Target, a DUF3221 domain-containing protein from Eubacteriales: MAYGLINFFNDKNNVTFNAVIVEVKENSILVTPEEGSNELKSADLIVVSIREKTKIIDENKNKLAITDLKENQKVVIYYDGLIAESYPAQILNCHKIKLVS

Starting antibody Fv: VH: DVQLQESGPSLVKPSQTLSLTCSVTGDDIRFFKLSWIRKFPGNRLEYMGFVSLSGGATYNPSLKSRISITRDTSKNQYYLDLNSVTTEDTATYYCANRGPRYWGQGTLVTVSA VL: DIVLTQSPATLSVTPGNSVSLSCRASQSVKKHLHWYQQKSHESPRLLIKYSSLSLSGIPSRFSGSGSGTDFTLSINSVETEDFGMYFCQQVRSYPWTFGGGTKLEIK

Structure prediction before any mutation:
Amino acid sequence: MAYGLINFFNDKNNVTFNAVIVEVKENSILVTPEEGSNELKSADLIVVSIREKTKIIDENKNKLAITDLKENQKVVIYYDGLIAESYPAQILNCHKIKLVS
Amino acid sequence: DVQLQESGPSLVKPSQTLSLTCSVTGDDIRFFKLSWIRKFPGNRLEYMGFVSLSGGATYNPSLKSRISITRDTSKNQYYLDLNSVTTEDTATYYCANRGPRYWGQGTLVTVSA
Amino acid sequence: DIVLTQSPATLSVTPGNSVSLSCRASQSVKKHLHWYQQKSHESPRLLIKYSSLSLSGIPSRFSGSGSGTDFTLSINSVETEDFGMYFCQQVRSYPWTFGGGTKLEIK
């Protein structure tokens, strides 16, 4: 259950940030935002839910599965700009994760 | 850049309330998570608690009802109140952000008769 | 509360040599462990987050490793500016706790 909602930007469905994967779970990843992101100001650890609609791609736009993601990889998270205040914080509506090498 | 600075009295008598201020420059605290941490003589660090963006606070159970962490967004400041202090509360007090990566300079508070 | 035991308490080293600092947790914290440096009259500085993640502005001679209960901070080719206190912190289980520190000093 989210404790509160934070909207960081003026475009609700096109917010992105860079992060590093801390853990990969069955239907989510746990990430820490990289320095310079607004998301890091409020949350040092975020669980990002991965749903059937969530696209996972590499830099060449090839489709990946969650099983292709590993700890310490850099990613770009694309989401609706809403972060639920819990610990870890939660992103429930992520539509794309891009693996960055 | 964000800067954090602690201020308040350096000497507090036993049984009184220790009150400190953390002043923030370079960012708006409405979008901040802030922690209070103290360092005792002998280099022991204790995480005291934090306040989230919504203004809700979470405290170390060891401090129970003695501690209160609040903020004033119009002044861009956070506050620490620690009630019923003893000499064992003598420490350097820090406010900190981002994991924490950014720490204030720290302020030494001595609790002594 | 999760107890973190750092060893050794004091480590004397000649500049140019490499060292390893140990942090052992009383129960698993997975990779949720941070390392800090604190020099005299300064505030702590975050060196490594989540066991092994580097931070911009931290010299590459600092590296971290470990998972579960056993963690290591490595400093390759210690420089004179590296002397000071080093603390580990777990962020797996609240309240977050710190180790007792290792003092790195010139031999």
């Amino acid at each position: 259950m989210a404790y509160g909602l934070i909207n960081f930007f003026n475009d609700k469905n096109n917010v992105t940030f860079n992060a590093v994967i801390v853990e990969v779970k069955e239907n989510s990843i746990l990430v820490t935002p990289e320095e310079g992101s607004n998301e890091l100001k409020s949350a040092d650890l975020i669980v990002v839910s991965i749903r059937e609609k969530t696209k996972i791609i590499d830099e060449n736009k090839n489709k990946l599965a969650i099983t292709d993601l590993k700890e310490n990889q850099k990613v770009v998270i694309y989401y609706d700009g809403l972060i639920a205040e819990s610990y870890p914080a939660q992103i429930l509506n992520c539509h794309k994760i891009k693996l960055v090498s | 850049d964000v800067q954090l600075q602690e201020s308040g009295p350096s000497l507090v008598k036993p049984s009184q309330t220790l009150s400190l201020t953390c002043s923030v420059t370079g960012d708006d605290i409405r979008f901040f998570k802030l922690s209070w941490i103290r360092k005792f003589p002998g280099n022991r660090l204790e995480y005291m608690g934090f306040v989230s963006l919504s203004g809700g606070a979470t405290y170390n159970p060891s401090l129970k009802s003695r501690i209160s962490i609040t903020r004033d967004t119009s002044k861009n400041q956070y506050y620490l109140d620690l009630n019923s202090v003893t000499t064992e509360d003598t420490a350097t007090y820090y406010c900190a952000n981002r994991g924490p990566r950014y720490w204030g300079q720290g302020t030494l508070v001595t609790v002594s008769a | 509360d999760i107890v973190l035991t750092q060893s050794p308490a004091t480590l004397s080293v000649t500049p140019g040599n490499s060292v390893s600092l140990s942090c052992r947790a009383s129960q698993s914290v997975k990779k949720h462990l941070h390392w800090y440096q604190q020099k005299s009259h300064e505030s702590p500085r975050l060196l490594i987050k989540y066991s092994s993640l580097s931070l911009s502005g931290i010299p590459s001679r600092f590296s971290g490793s470990g998972s579960g209960t056993d963690f290591t901070l490595s400093i390759n080719s210690v420089e004179t500016e590296d002397f000071g206190m080093y603390f580990c912190q777990q962020v797996r289980s609240y309240p977050w706790t710190f180790g007792g520190g290792t003092k790195l000093e010139i031999k």

Binder residues are marked HC (heavy chain) or LC (light chain) and numbered sequentially along each chain. Unmarked residues belong to the target. All structures and binding outcomes here were computed, and none was tested by experiment.

The site spanned helix, strand and loop. At the start, the HC loops met the helical Lys41 and Ser42, the strand residues Ile6 and Glu85, and the loop residue Glu35. The LC covered a strand surface including Val20, Val22, Glu23, Thr32 and Leu45, and reached Glu71 and Tyr87 in loops. Each variant was compared with the reference, meaning the best design up to that point.

## LC position 53

According to the prediction, the variant with methionine in place of LC Leu53 bound about as well as the reference. In CDR-L2, leucine had rested against Val20 and Asn72, whereas the more flexible methionine lay against Val20, Val22 and Thr32. Nearby, LC Ser52 gained a hydrogen bond to Asn72 and LC His32 lost one to Glu23. These exchanges apparently balanced out, and leucine stayed.

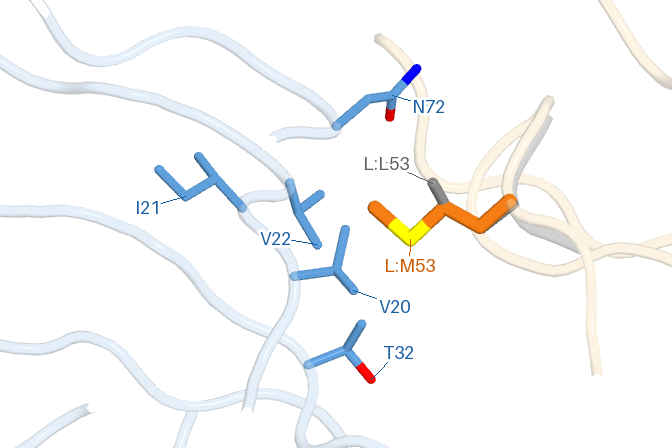
Methionine (orange) in place of LC Leu53 (gray), with target Val20, Val22, Thr32 and Asn72 in blue. Throughout, dashed lines are the polar contacts of just the one model drawn; the discussion ignores those that don't recur across predictions.

## HC positions 31 and 52

Tyrosine in place of HC Phe31, together with phenylalanine in place of HC Ser52, amounted to a predicted upgrade to binding. In CDR-H2, serine's hydrogen bond to Glu85 gave way to a ring packed against Tyr3, Glu85 and Ser86. In CDR-H1, either residue at HC 31 only grazed Lys41 and Ser42. Hydrogen bonds also appeared from HC Asn97 to the Lys41 backbone and from LC Ser56 to Glu35. The broader packing was a plausible cause, though this variant could not separate the swaps. Both were carried forward.

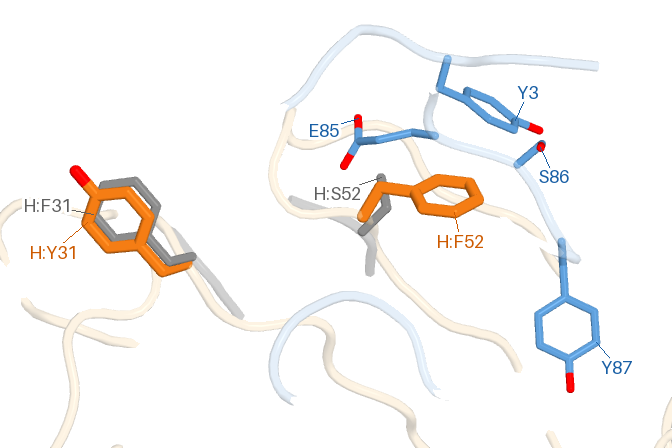
Phenylalanine in place of HC Ser52 and tyrosine in place of HC Phe31, with target Tyr3, Glu85, Ser86 and Tyr87.

## HC position 99

With serine in place of HC Gly99, modelled binding was about the same. This CDR-H3 position only brushed Asp44 before and after, and the added hydroxyl found no steady partner. Glycine was retained.

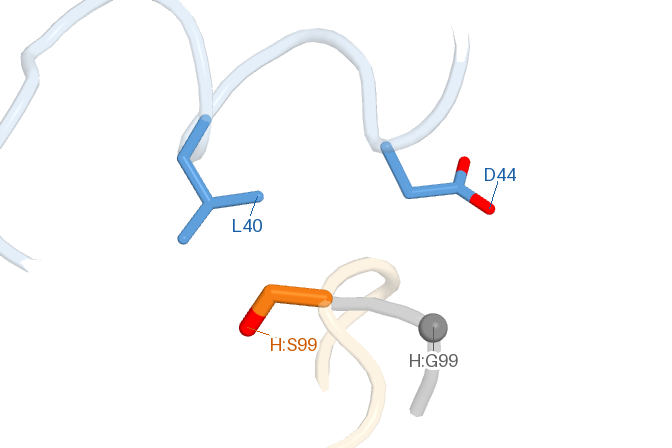
Serine in place of HC Gly99, with target Leu40 and Asp44.

## HC position 27 and LC position 32

Phenylalanine in place of HC Asp27 came with serine in place of LC His32, a pairing that greatly worsened predicted binding. In CDR-H1, the ring touched Lys41 but could not replace aspartate's salt bridge to it. In CDR-L1, the short serine lost histidine's packing against Val22 and its hydrogen bond to Glu23. Either swap or both could have been responsible, and neither was kept.

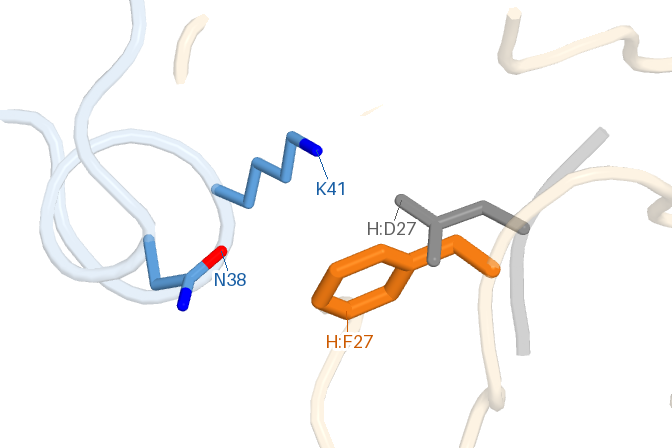
Phenylalanine in place of HC Asp27, with target Asn38 and Lys41.

## Leucine at HC 52

With leucine introduced in place of HC Phe52, the computed affinity fell. Leucine still met Glu85 but no longer reached Tyr3 or Ser86, and a new salt bridge from HC Arg98 to Asp44 did not make up the difference. Hydrophobic character alone seemed insufficient where a broad, flat ring had fitted. Phenylalanine stayed.

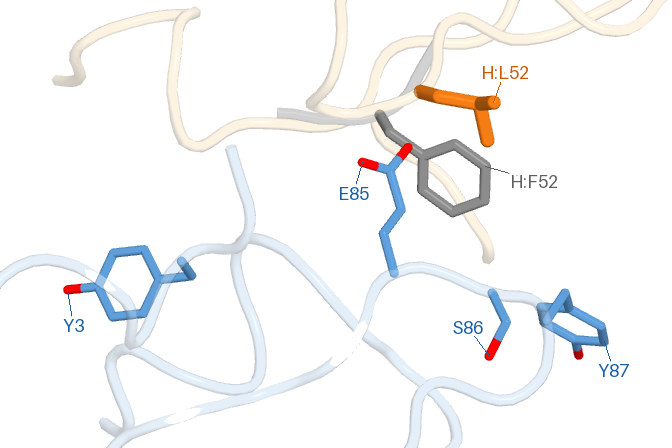
Leucine in place of HC Phe52, with target Tyr3, Glu85, Ser86 and Tyr87.

## LC position 50

Swapped into the reference, tryptophan in place of LC Tyr50 did not appreciably alter predicted binding. Both rings covered Val22, Thr32 and Leu45 from CDR-L2. Tryptophan traded tyrosine's hydrogen bonding with Asp44 for packing there, and formed a hydrogen bond to Thr32. Meanwhile, the framework residue LC Lys49 lost its hydrogen bonds to Thr32 and the Pro33 backbone. The larger ring seemed to rearrange contacts without net benefit, and tyrosine remained.

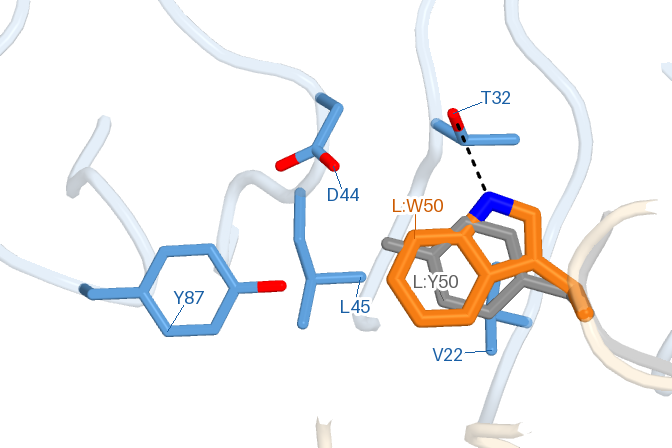
Tryptophan in place of LC Tyr50, with target Val22, Thr32, Asp44 and Leu45.

## HC position 97

The variant with aspartate in place of HC Asn97 was predicted to bind much like the reference. Asparagine in CDR-H3 had hydrogen-bonded to the Lys41 backbone, while aspartate, which lacks the amide donor, made no lasting contact. HC Lys33 also stopped packing against Ser42. Those contacts appeared dispensable, but the swap offered no gain and was dropped.

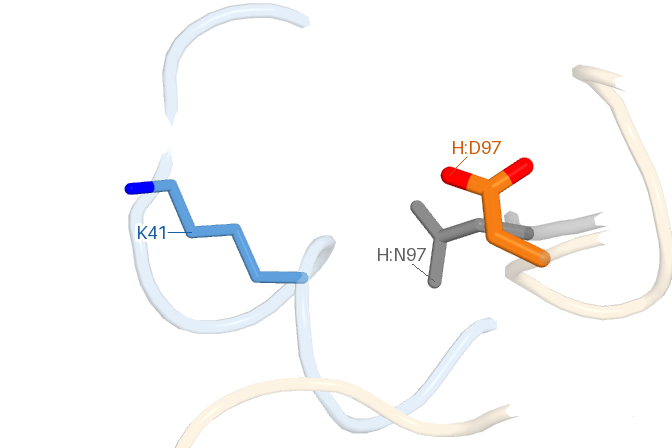
Aspartate in place of HC Asn97, with target Lys41.

## LC position 96

Isoleucine in place of LC Trp96 was a downgrade to modelled binding. The CDR-L3 tryptophan had lain against Tyr87, and the smaller, branched isoleucine had no consistent hold on the target. HC Arg98 picked up contact with Tyr87, but apparently could not stand in for the indole ring. Tryptophan was kept.

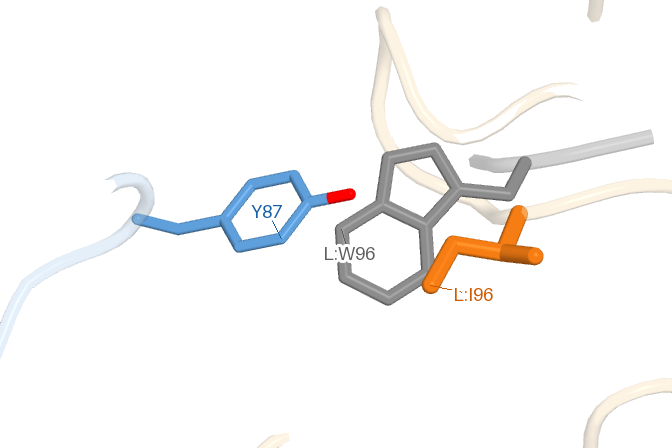
Isoleucine in place of LC Trp96, with target Tyr87.

## Glycine at HC 52

Predicted binding with glycine in place of HC Phe52 was far weaker. Packing against Tyr3, Glu85 and Ser86 shrank to a faint touch on Glu85, and the contacts of HC Lys33 with Ser42 and HC Asn97 with Lys41 also lapsed. Taken with the leucine variant, this suggested that the cost grew as more of the ring's surface was removed. Glycine may also have loosened the loop. The reference was unchanged.

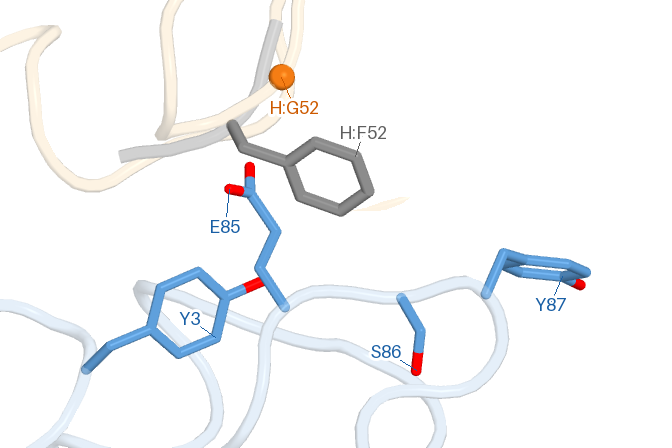
Glycine in place of HC Phe52, with target Tyr3, Glu85, Ser86 and Tyr87.

## HC position 31

Next came aspartate in place of HC Tyr31, which left computed binding essentially alone. Both residues only skimmed Lys41 and Ser42. Tolerance of such different chemistry suggested that this side chain mattered little, and that the earlier paired gain owed more to HC Phe52. Tyrosine stayed.

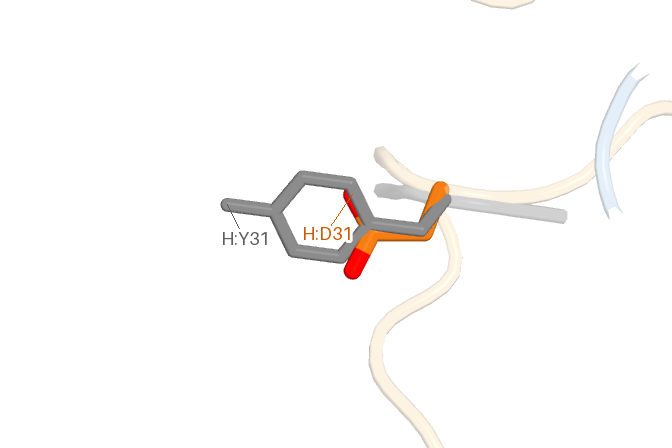
Aspartate in place of HC Tyr31, with no target residue near enough to draw.

## HC position 27

With lysine in place of HC Asp27, the expected affinity dropped. The salt bridge to Lys41 became a close approach between positive charges, and HC Asn97 lost its hydrogen bond to that residue's backbone. Lysine packed against Lys41, as phenylalanine had, so the likely requirement here was a complementary negative charge. Aspartate was retained.

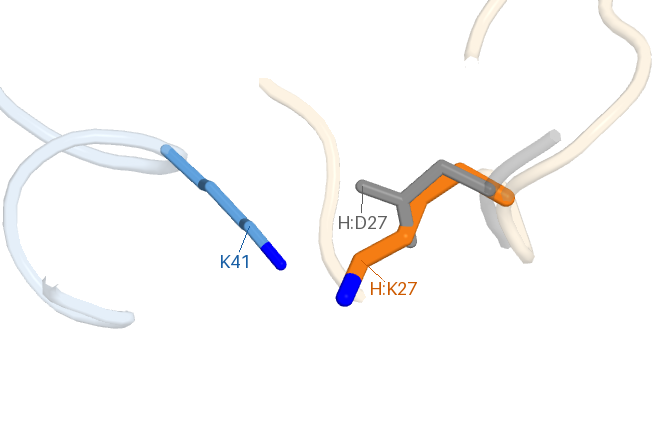
Lysine in place of HC Asp27, with target Lys41.

## HC position 32

Placed in the reference, tyrosine in place of HC Phe32 boosted predicted binding. Phenylalanine had scarcely reached Lys41, whereas tyrosine settled against it, and the neighboring HC Tyr31 gained packing against Phe8. A hydroxyl-bearing ring may better suit lysine, with its nonpolar stem and charged tip, although no new hydrogen bond appeared. The bond from HC Asn97 to Lys41 was lost, again suggesting it was expendable. This variant became the reference.

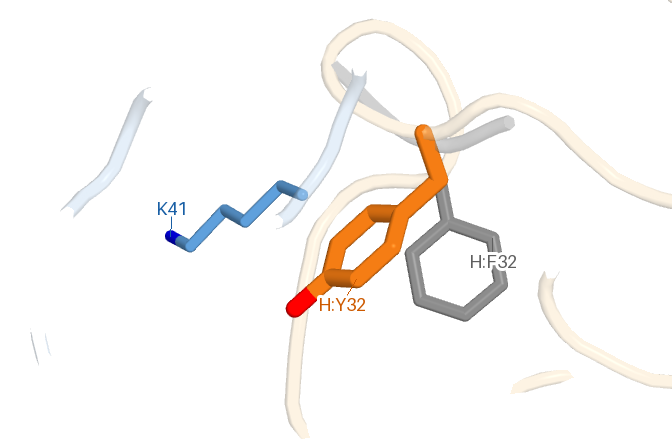
Tyrosine in place of HC Phe32, with target Lys41.

## HC position 100

According to the prediction, the variant with glycine in place of HC Pro100 bound worse than the reference. Neither residue held a steady target contact, so direct contacts did not explain the result. Proline's rigidity may have maintained the shape of CDR-H3 and the wider fit. Without it, HC Tyr31 left Phe8, HC Leu53 left Ser42, and LC Lys49 lost its bond to the Pro33 backbone. Proline stayed.

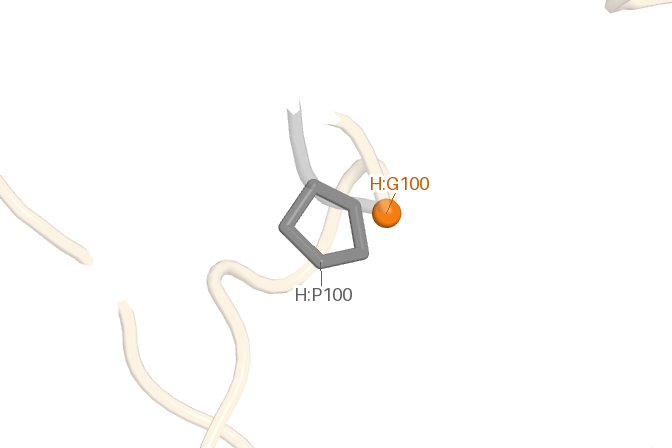
Glycine in place of HC Pro100, with no target residue near enough to draw.

## HC position 33 and LC position 55

Serine in place of HC Lys33, combined with isoleucine in place of LC Leu55, was a predicted downgrade. In CDR-H1, serine preserved the backbone hydrogen bond with Lys41 and the packing against Ser42. In CDR-L2, isoleucine lost only a marginal touch on Glu35. HC Tyr31 left Phe8, but other contacts formed, including HC Arg101 packing against Glu35, so the contacts gave no clear explanation. Losing a positive charge at a site rich in acidic residues may have mattered, though neither swap was tested alone. Both were discarded.

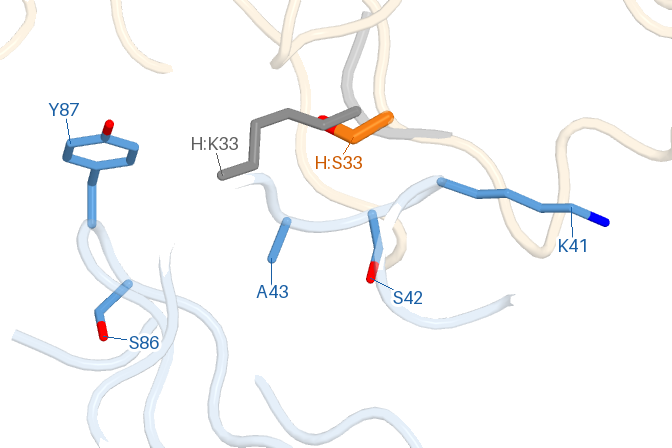
Serine in place of HC Lys33, with target Lys41, Ser42, Ala43, Ser86 and Tyr87.

## HC position 53

Modelled binding with alanine in place of HC Leu53 was stronger. The smaller CDR-H2 residue gave up contact with Ser42 but kept the packing against Ile6 and its own backbone's hydrogen bond to Glu85. HC Tyr31 left Phe8 and formed a backbone-to-backbone hydrogen bond with Ser42, while LC Leu53 regained Asn72. Trimming the side chain may have let CDR-H1 sit more closely against the helix. The swap was kept.

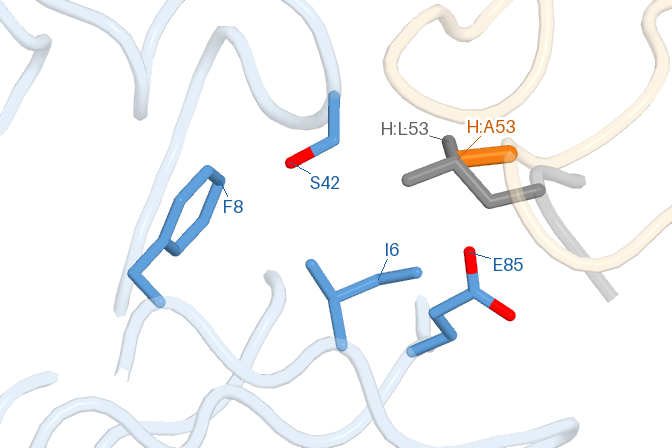
Alanine in place of HC Leu53, with target Ile6, Phe8, Ser42 and Glu85.

## The resulting design

The best design carried HC Tyr31, HC Tyr32, HC Phe52 and HC Ala53, with the LC unchanged. It was predicted to bind far better than the start, and its interface was modelled with confidence.

Final sequence: VH: DVQLQESGPSLVKPSQTLSLTCSVTGDDIRYYKLSWIRKFPGNRLEYMGFVFASGGATYNPSLKSRISITRDTSKNQYYLDLNSVTTEDTATYYCANRGPRYWGQGTLVTVSA VL: DIVLTQSPATLSVTPGNSVSLSCRASQSVKKHLHWYQQKSHESPRLLIKYSSLSLSGIPSRFSGSGSGTDFTLSINSVETEDFGMYFCQQVRSYPWTFGGGTKLEIK

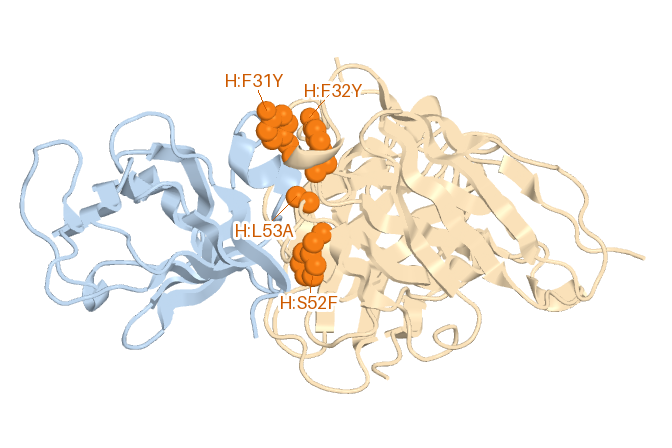
The whole final complex, with the target in pale blue, the binder in pale orange and the side chains that differ from the start as orange spheres.

## What the predictions favored

Around Lys41 and Ser42, the predictions favored an acidic side chain at HC 27 and tyrosine at HC 32, alongside backbone hydrogen bonds from HC 31 and HC 33. HC Lys33 also formed a salt bridge with Asp44 in the final model. At Tyr3, Glu85 and Ser86, they favored an aromatic ring at HC 52 with a small neighbor at HC 53. Tyr87 was better served by tryptophan than by isoleucine at LC 96.

The surface around Val20, Val22 and Thr32 accepted tyrosine or tryptophan at LC 50, and leucine or methionine at LC 53. Further salt bridges joined HC Arg101 to Glu35, LC Lys31 to Glu71, and LC Lys30 and LC Arg92 to Glu23, but those positions were never varied.

The predictions argued against a positive charge at HC 27, against smaller nonaromatic residues at HC 52 or LC 96, and against glycine in place of HC Pro100.